Side-chain changes in a minibinder against a putative pyridoxamine 5'-phosphate oxidase domain

The target was a protein from an uncultured Spirochaetota bacterium, annotated as containing a putative pyridoxamine 5'-phosphate oxidase domain. Its sequence, which may be only one domain of that protein, was: MRRGEREVRDKEALRDIIRSCDVCRVAFCTDSAPYIVPLSFGFSWDENLELYFHCALEGRKIDLMRSCDLVGFEMDSGQDLIKHEIACKWSTQYKSVIGAGRLRLIDDHEKKILYLNRIMEHYGYEGPGVYDPAVLRRTAVLRLDVTELSGKEKR

The site combined strands, helices and loops. The target's strands supplied Y35, P38, L39, H54, C55, A56 and T139, its helices K61, L116, M120, Y123, V135 and R138, and its loops D22, V23, S40 and the stretch from G124 to D132.

The binder was a helical miniprotein of 84 residues, which began as: GSSSAEAAEAAVERLEDQYDASPGADADELEDLFIMALFIFQAVNSERARRLLERLLRAYSETGGSDEFLELARDFLRESRRSR

Predicted structure:
């Protein structure tokens, strides 16, 4: 644990951090440098943490996940630069979660709707429950089944 | 009522902030933001969400992204005007 950082192990504390984050940065495997893309997300956490994403049916991230479904991710919130008169005492406040898991394409109609609702709810907006069929057919829904998770905070 | 409209305005503002914070956003990020704004607009028919959709579509057209996504986005915006 770095200076001033605290590990967050409590599930409810981790849930609060995740709820406070607006963007999940997902890292995809490539033959070279990882491809990293910031995405809107939703989540649910009964026994295991699941993250939900939407995207177009075709594109780079779809191609990459078909080649390797293992991804890493990061999210953070509350980032503030804490300034000080003495330069070496400048610091940052933040809360973050990092992890890894396996990304799956969801084909089931009822699950797609459920997961889209979770994404909308994350941003404080209740989903319509019935999405435009033309848009729904052209939208992919992805589920990340999280297998590794760690949280940190710095005050 | 007012809480639904307020929730929609807050959601659109959050998306606008995300877009403004991401200069040079690539096609994947713009697609994500567009789909979010689209679902908010579908639920509430917000003019602010429509303006964001149009702004995102213009930005996306400059990335060299998917022609299929451009057609989807243009079709949706065209149909949304007729439903008014």
């Amino acid at each position: 644990m770095r200076r001033g950082e605290r590990e967050v192990r409590d599930k409810e504390a981790l849930r609060d951090i995740i709820r406070s984050c607006d963007v999940c940065r997902v890292a995809f495997c490539t033959d070279s440098a990882p491809y990293i893309v910031p995405l809107s997300f939703g989540f649910s956490w009964d026994e295991n943490l699941e993250l939900y994403f939407h995207c177009a049916l075709e594109g780079r991230k779809i191609d990459l996940m078909r080649s390797c479904d293992l991804v890493g991710f990061e999210m953070d919130s509350g980032q503030d630069l804490i300034k000080h008169e003495i330069a070496c005492k400048w610091s940052t406040q933040y809360k973050s979660v990092i992890g890894a898991g396996r990304l799956r394409l969801i084909d089931d109609h009822e699950k797609k709707i459920l997961y889209l609702n979770r994404i909308m709810e994350h941003y404080g907006y209740e989903g319509p429950g019935v999405y435009d069929p033309a848009v729904l057919r052209r939208t992919a829904v992805l589920r990340l089944d999280v297998t590794e998770l760690s949280g940190k905070e710095k005050r | 009522g007012s809480s639904s409209a307020e929730a929609a305005e807050a959601a659109v503002e959050r998306l606008e902030d995300q877009y403004d914070a991401s200069p040079g956003a690539d096609a994947d990020e713009l697609e994500d933001l567009f789909i979010m704004a689209l679902f908010i607009f579908q639920a509430v028919n917000s003019e602010r969400a429509r303006r964001l959709l149009e702004r995102l579509l213009r930005a996306y057209s400059e990335t060299g992204g998917s022609d299929e996504f451009l057609e989807l986005a243009r079709d949706f915006l065209r149909e949304s005007r007729r439903s008014r």

Its second helix made most of the contacts, with help from the first and fourth. Each candidate was made from the best design so far, the parent sequence, and compared with it. All structures and outcomes here were model predictions, and experiments could tell a different story.

The first candidate combined A8E in the binder's first helix with I35A in its second, and it was predicted to bind more weakly. I35 had rested against the target's H54, C55 and T139, whereas alanine only grazed H54 and T139. E8 found no steady partner, and the binder's D28 lost its hydrogen bond to the target's Y35 and its salt bridge to K61. Removing hydrophobic bulk at position 35 was a plausible cause, though the two changes were not tested apart. Both were dropped.

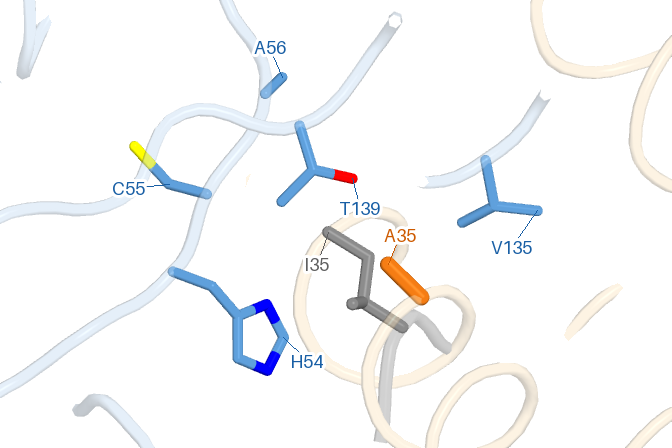
I35A beside the target's H54, C55 and T139, with the old side chain in gray, the new one in orange and target residues in blue. In every panel, a dashed line is a polar contact in that particular model; the text goes by what most predictions agree on, which may be fewer bonds.

L72F, in the binder's fourth helix, was predicted to be deleterious. Phenylalanine touched the same target residues as leucine, V135 and R138, while the binder's D26 and D32 lost hydrogen bonds to the target's Y35 and H54, respectively. The larger, rigid ring may have disturbed the fit without reaching anything new, and leucine stayed.

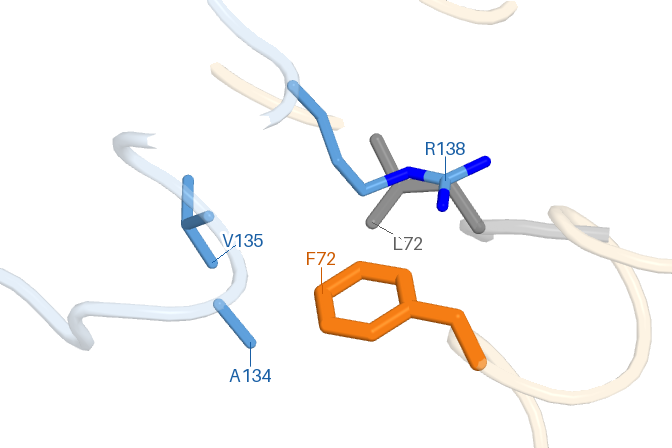
L72F with the target's A134, V135 and R138.

With F69M, also in the fourth helix, the modelled interaction got stronger. Phenylalanine had leaned on the target's A56, but methionine lay against R138. The binder's R14 also gained a hydrogen bond to the backbone of the target's H122, and its F39 reached T139. A flexible side chain perhaps let the helices settle more comfortably. This candidate became the parent sequence.

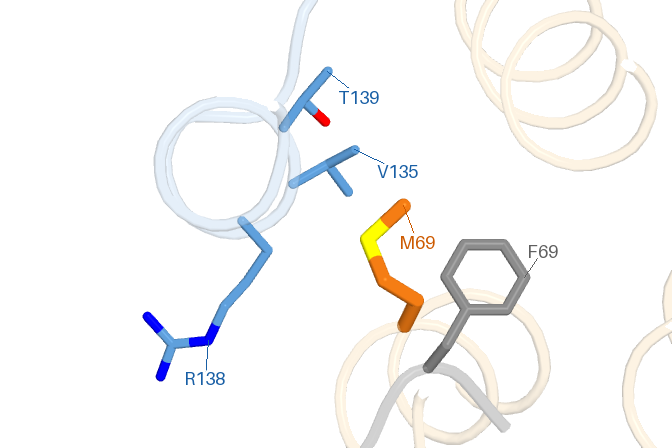
F69M near the target's V135, R138 and T139, with the old binder laid onto the new pose.

Next came A11I in the first helix and D32I in the second, a pair expected to hurt badly. I11 extended alanine's contact with the target's Y125 to Y123 and G124. D32, however, had hydrogen-bonded to the target's H54 and to both the side chain and backbone of S40, and isoleucine offered only nonpolar contact with L39 and C55. Leaving those polar groups without their partner was the likelier cost, although A11I could have contributed. Neither change was kept.

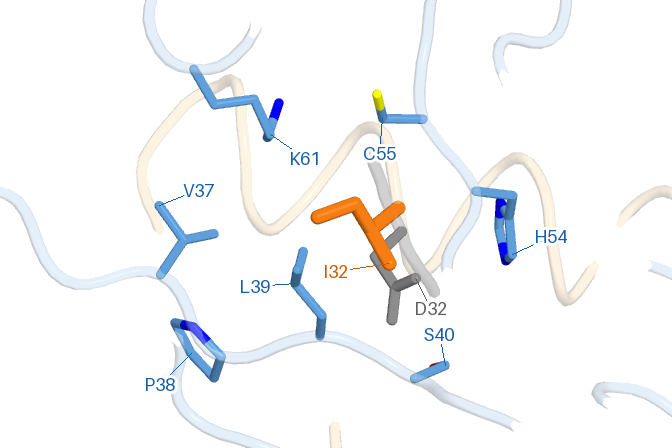
D32I among the target's L39, S40, H54 and C55.

E29M and E31A, made together in the second helix, were predicted to weaken binding. Methionine preserved the contact with the target's P38. E31 had formed a salt bridge with the target's K61 and a hydrogen bond to the backbone of A56, while alanine merely brushed A56. New hydrogen bonds from the binder's D28 to the backbone of R60 and K61 apparently did not compensate. The contacts pointed toward E31A without isolating it, and the pair was discarded.

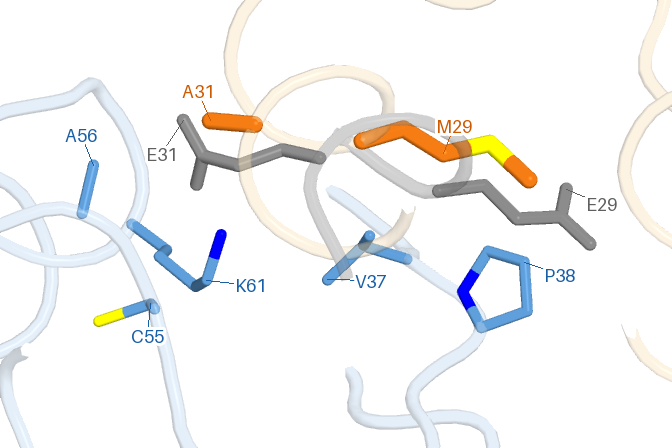
E31A and E29M with the target's P38, A56 and K61.

E29D alone was predicted to be strongly damaging. Aspartate kept the charge but, one methylene shorter, no longer held contact with the target's P38. The binder's D28 also lost its salt bridge to K61, and D32 its hydrogen bond to H54. Since both glutamate and methionine had reached P38, length seemed to matter for that contact, and losing it may have unsettled the neighbors. Glutamate remained.

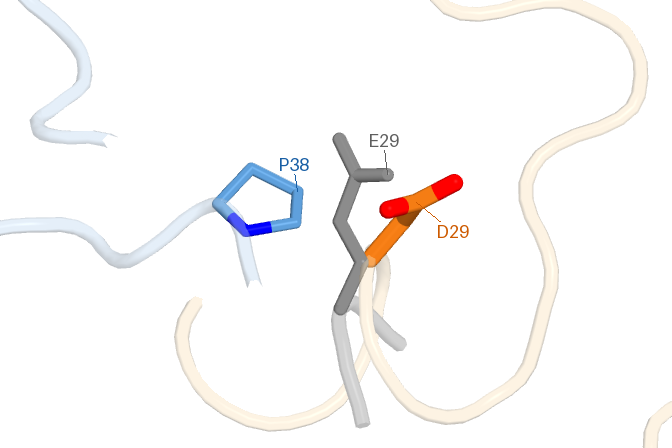
E29D next to the target's P38.

The candidate carrying A10I in the first helix and L33E in the second was predicted to bind far more weakly. Position 10 only skimmed the target's Y123 with either side chain, and position 33 went from a faint touch on S40 to no steady contact. These small differences did not explain so large an effect. A charge replacing leucine may have disturbed the binder's own packing, which would fit D28 losing its bonds to the target's Y35 and K61, and E29 leaving P38. The parent sequence stood.

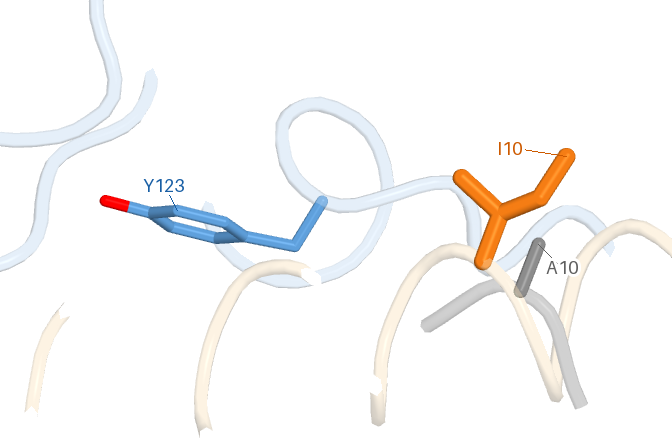
A10I next to the target's Y123.

D32Y, in the second helix, made the modelled interaction much weaker. Tyrosine lay against the target's P38, L39 and S40 but made none of aspartate's hydrogen bonds to S40 and H54. Taken with the isoleucine candidate, this suggested that the spot needed a compact hydrogen-bond acceptor and that added surface was a poor substitute. Aspartate was retained.

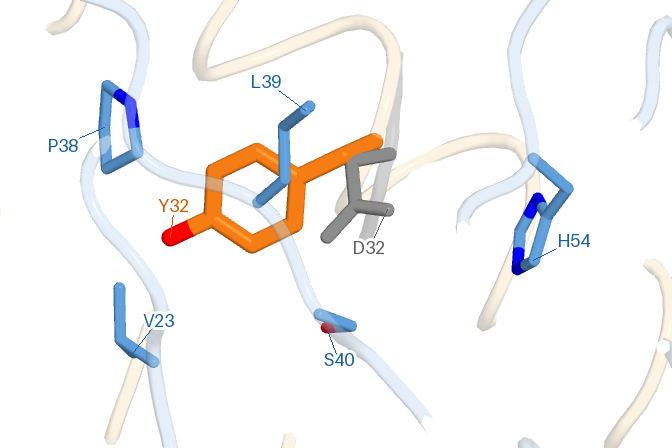
D32Y with the target's P38, L39, S40 and H54.

E68D, in the fourth helix, was predicted to be neutral. Both acids lay against the target's R138 and formed a salt bridge with it, presumably because a long, flexible arginine can meet either one. The binder's R14 lost its bond to the H122 backbone at no evident net cost. With nothing gained overall, the parent sequence kept glutamate.

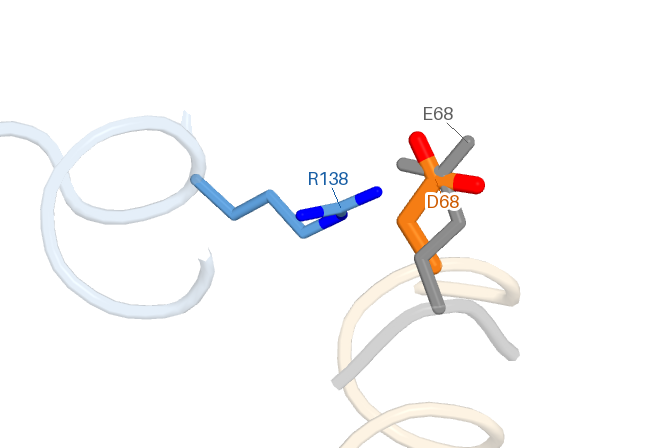
E68D facing the target's R138.

M36D, in the second helix, was predicted to be tolerated, with no clear gain or loss. Methionine had spanned the target's S40, H54, I119, M120 and Y123. Aspartate gave up the hydrophobic partners, stayed against H54 and hydrogen-bonded to S40. The binder also adopted a different pose, so this result did not show that the two side chains were interchangeable in the original arrangement. The change was not carried forward.

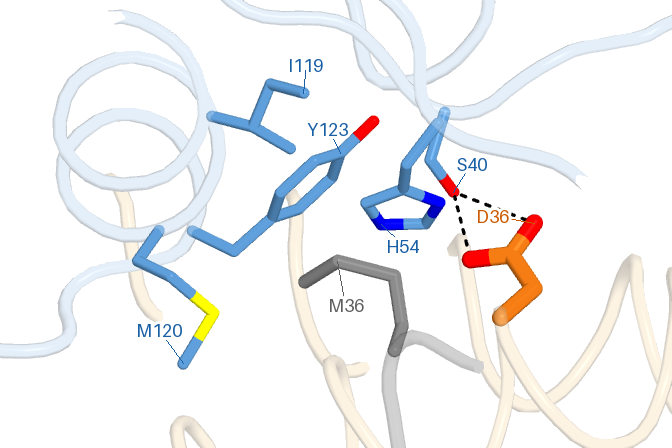
M36D with the target's S40, H54, I119, M120 and Y123.

For E31L, in the same helix, the prediction was strongly deleterious. Leucine still touched the target's A56, but it could neither hydrogen-bond to that backbone nor pair with K61. Alanine had lacked the same bonds, so the polar end of glutamate appeared to be what counted here. E31 stayed.

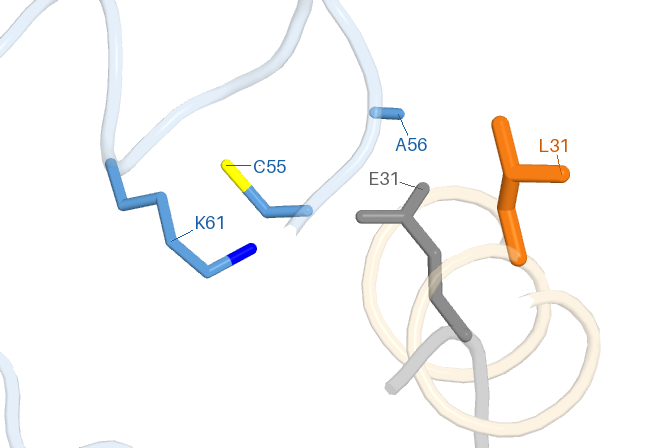
E31L beside the target's C55, A56 and K61.

F39W, further along the second helix, was expected neither to help nor to hurt. Tryptophan kept phenylalanine's contacts with the target's L116, M120, Y131, V135 and T139, and it hydrogen-bonded to H54, which phenylalanine had simply rested against. This largely hydrophobic pocket seemed to accept either ring, and the added bond brought no clear advantage. Phenylalanine was kept.

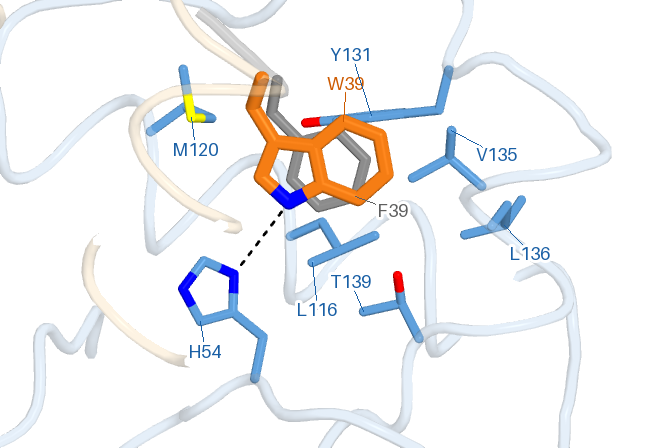
F39W among the target's H54, L116, M120, Y131, V135 and T139.

R14F, in the first helix, was predicted to be very damaging. Arginine had formed a salt bridge with the target's D22, hydrogen-bonded to the H122 backbone and lain along Y123. Phenylalanine instead met V23 and P38 as the pose shifted, and the binder's D28 lost its bonds to Y35 and K61. Arginine probably helped hold the binder in register, and it remained.

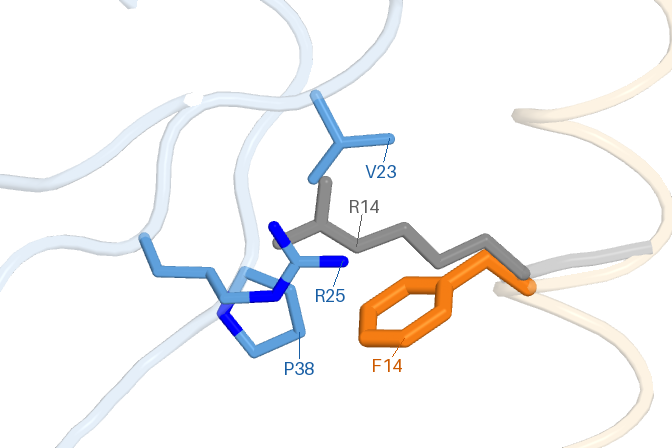
R14F near the target's V23, R25 and P38, with the old binder laid onto the new pose.

Pairing L15H in the first helix with I35M in the second was predicted to be neutral. Histidine reached the target's V23, where leucine had had no steady contact, and methionine kept isoleucine's contacts with H54 and C55 while adding T139. The first helix rearranged its contacts, with A8 and A11 meeting the target's Y123 as R14 left it. Position 35 thus seemed to accept another sizable hydrophobic residue, though opposing effects could have cancelled. Neither change was adopted.

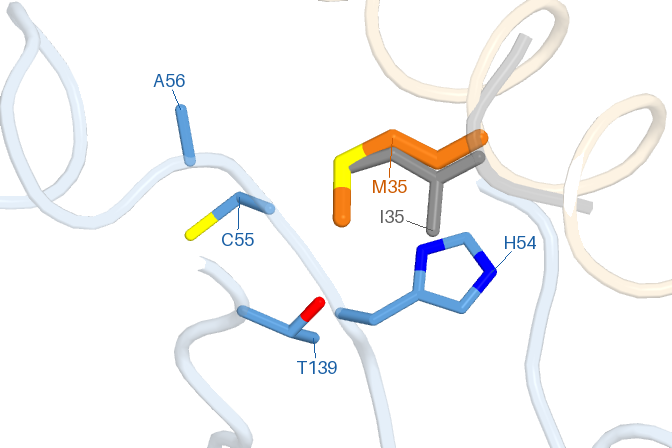
I35M with the target's H54, C55, A56 and T139.

R14N, in the first helix, was expected to hurt. The short, uncharged asparagine made only glancing contact with the target's Y123 and lost the bonds to D22 and H122. Neither an aromatic ring nor a small amide had stood in for arginine, which suggested a need for reach and positive charge. The parent sequence was unchanged.

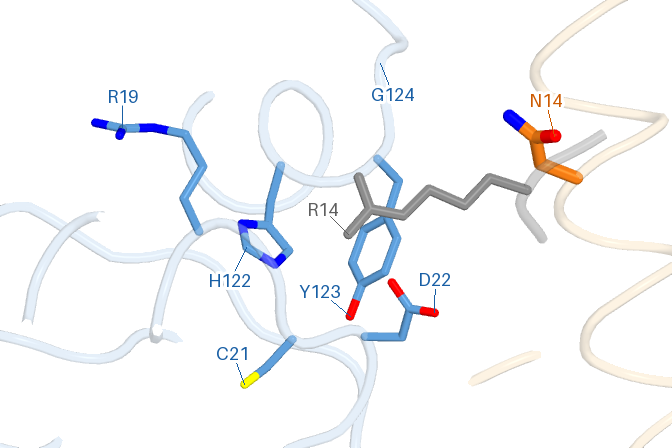
R14N with the target's D22, H122 and Y123.

A7S and A10R, both in the first helix, were together predicted to be beneficial. A7 had only brushed the target's G124, Y125 and E126, whereas serine sat against Y125 and E126 and hydrogen-bonded to the E126 backbone. R10 had no steady target contact. The binder's A11 gained contact with Y123, while F39 lost its contact with M120. A small hydroxyl group securing the loop was an attractive explanation, but arginine might have helped indirectly, for example by favoring the helix. Both changes were kept.

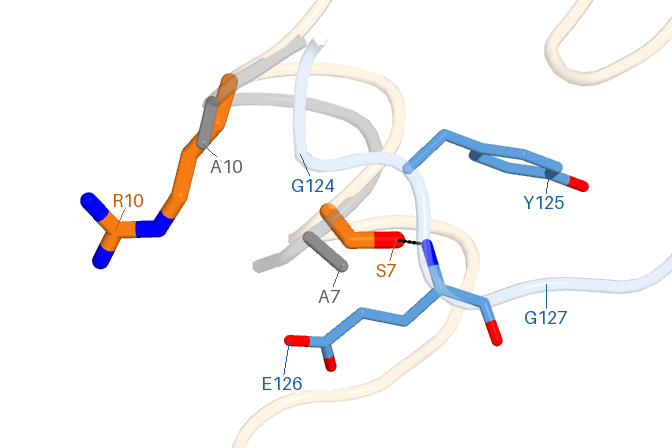
A7S and A10R near the target's G124, Y125, E126 and G127.

That candidate was the best overall. It carried A7S, A10R and F69M, had a confidently modelled interface, and was predicted to bind far more tightly than the starting design. Its sequence was: GSSSAESAERAVERLEDQYDASPGADADELEDLFIMALFIFQAVNSERARRLLERLLRAYSETGGSDEMLELARDFLRESRRSR

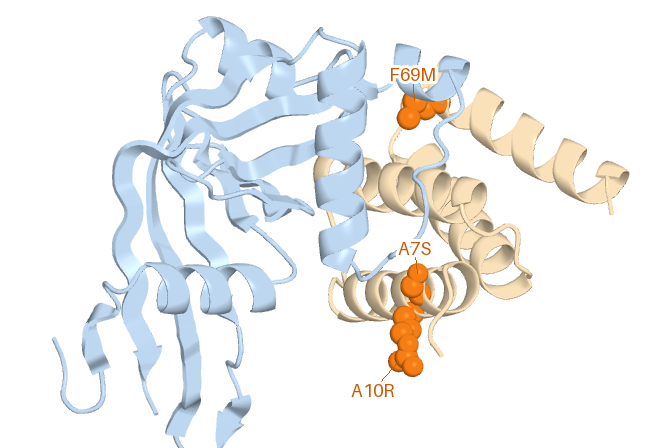
The final complex, with the target in pale blue, the binder in pale orange and the side chains that differ from the start as orange spheres.

For this target, the predictions favored a polar network on the binder's second helix: aspartate at 32 for the target's S40 and H54, glutamate at 31 for K61 and the A56 backbone, and a side chain at 29 long enough to reach P38. The binder's D28, never itself changed, lost its bonds to Y35 or K61 in several candidates predicted to bind more weakly. Beside this network, the predictions supported a sizable hydrophobic residue at 35 and an aromatic ring at 39.

On the first helix they favored arginine at 14 for the target's D22, and serine at 7 by the E126 backbone, tested only alongside arginine at 10. On the fourth they favored methionine at 69 and leucine at 72, with either acid at 68 facing R138. They argued against hydrophobic replacements at 14, 31 or 32, shortening at 14 or 29, and phenylalanine at 69 or 72. Less certainly, since each came with a second change, they also argued against alanine at 35 and glutamate at 33.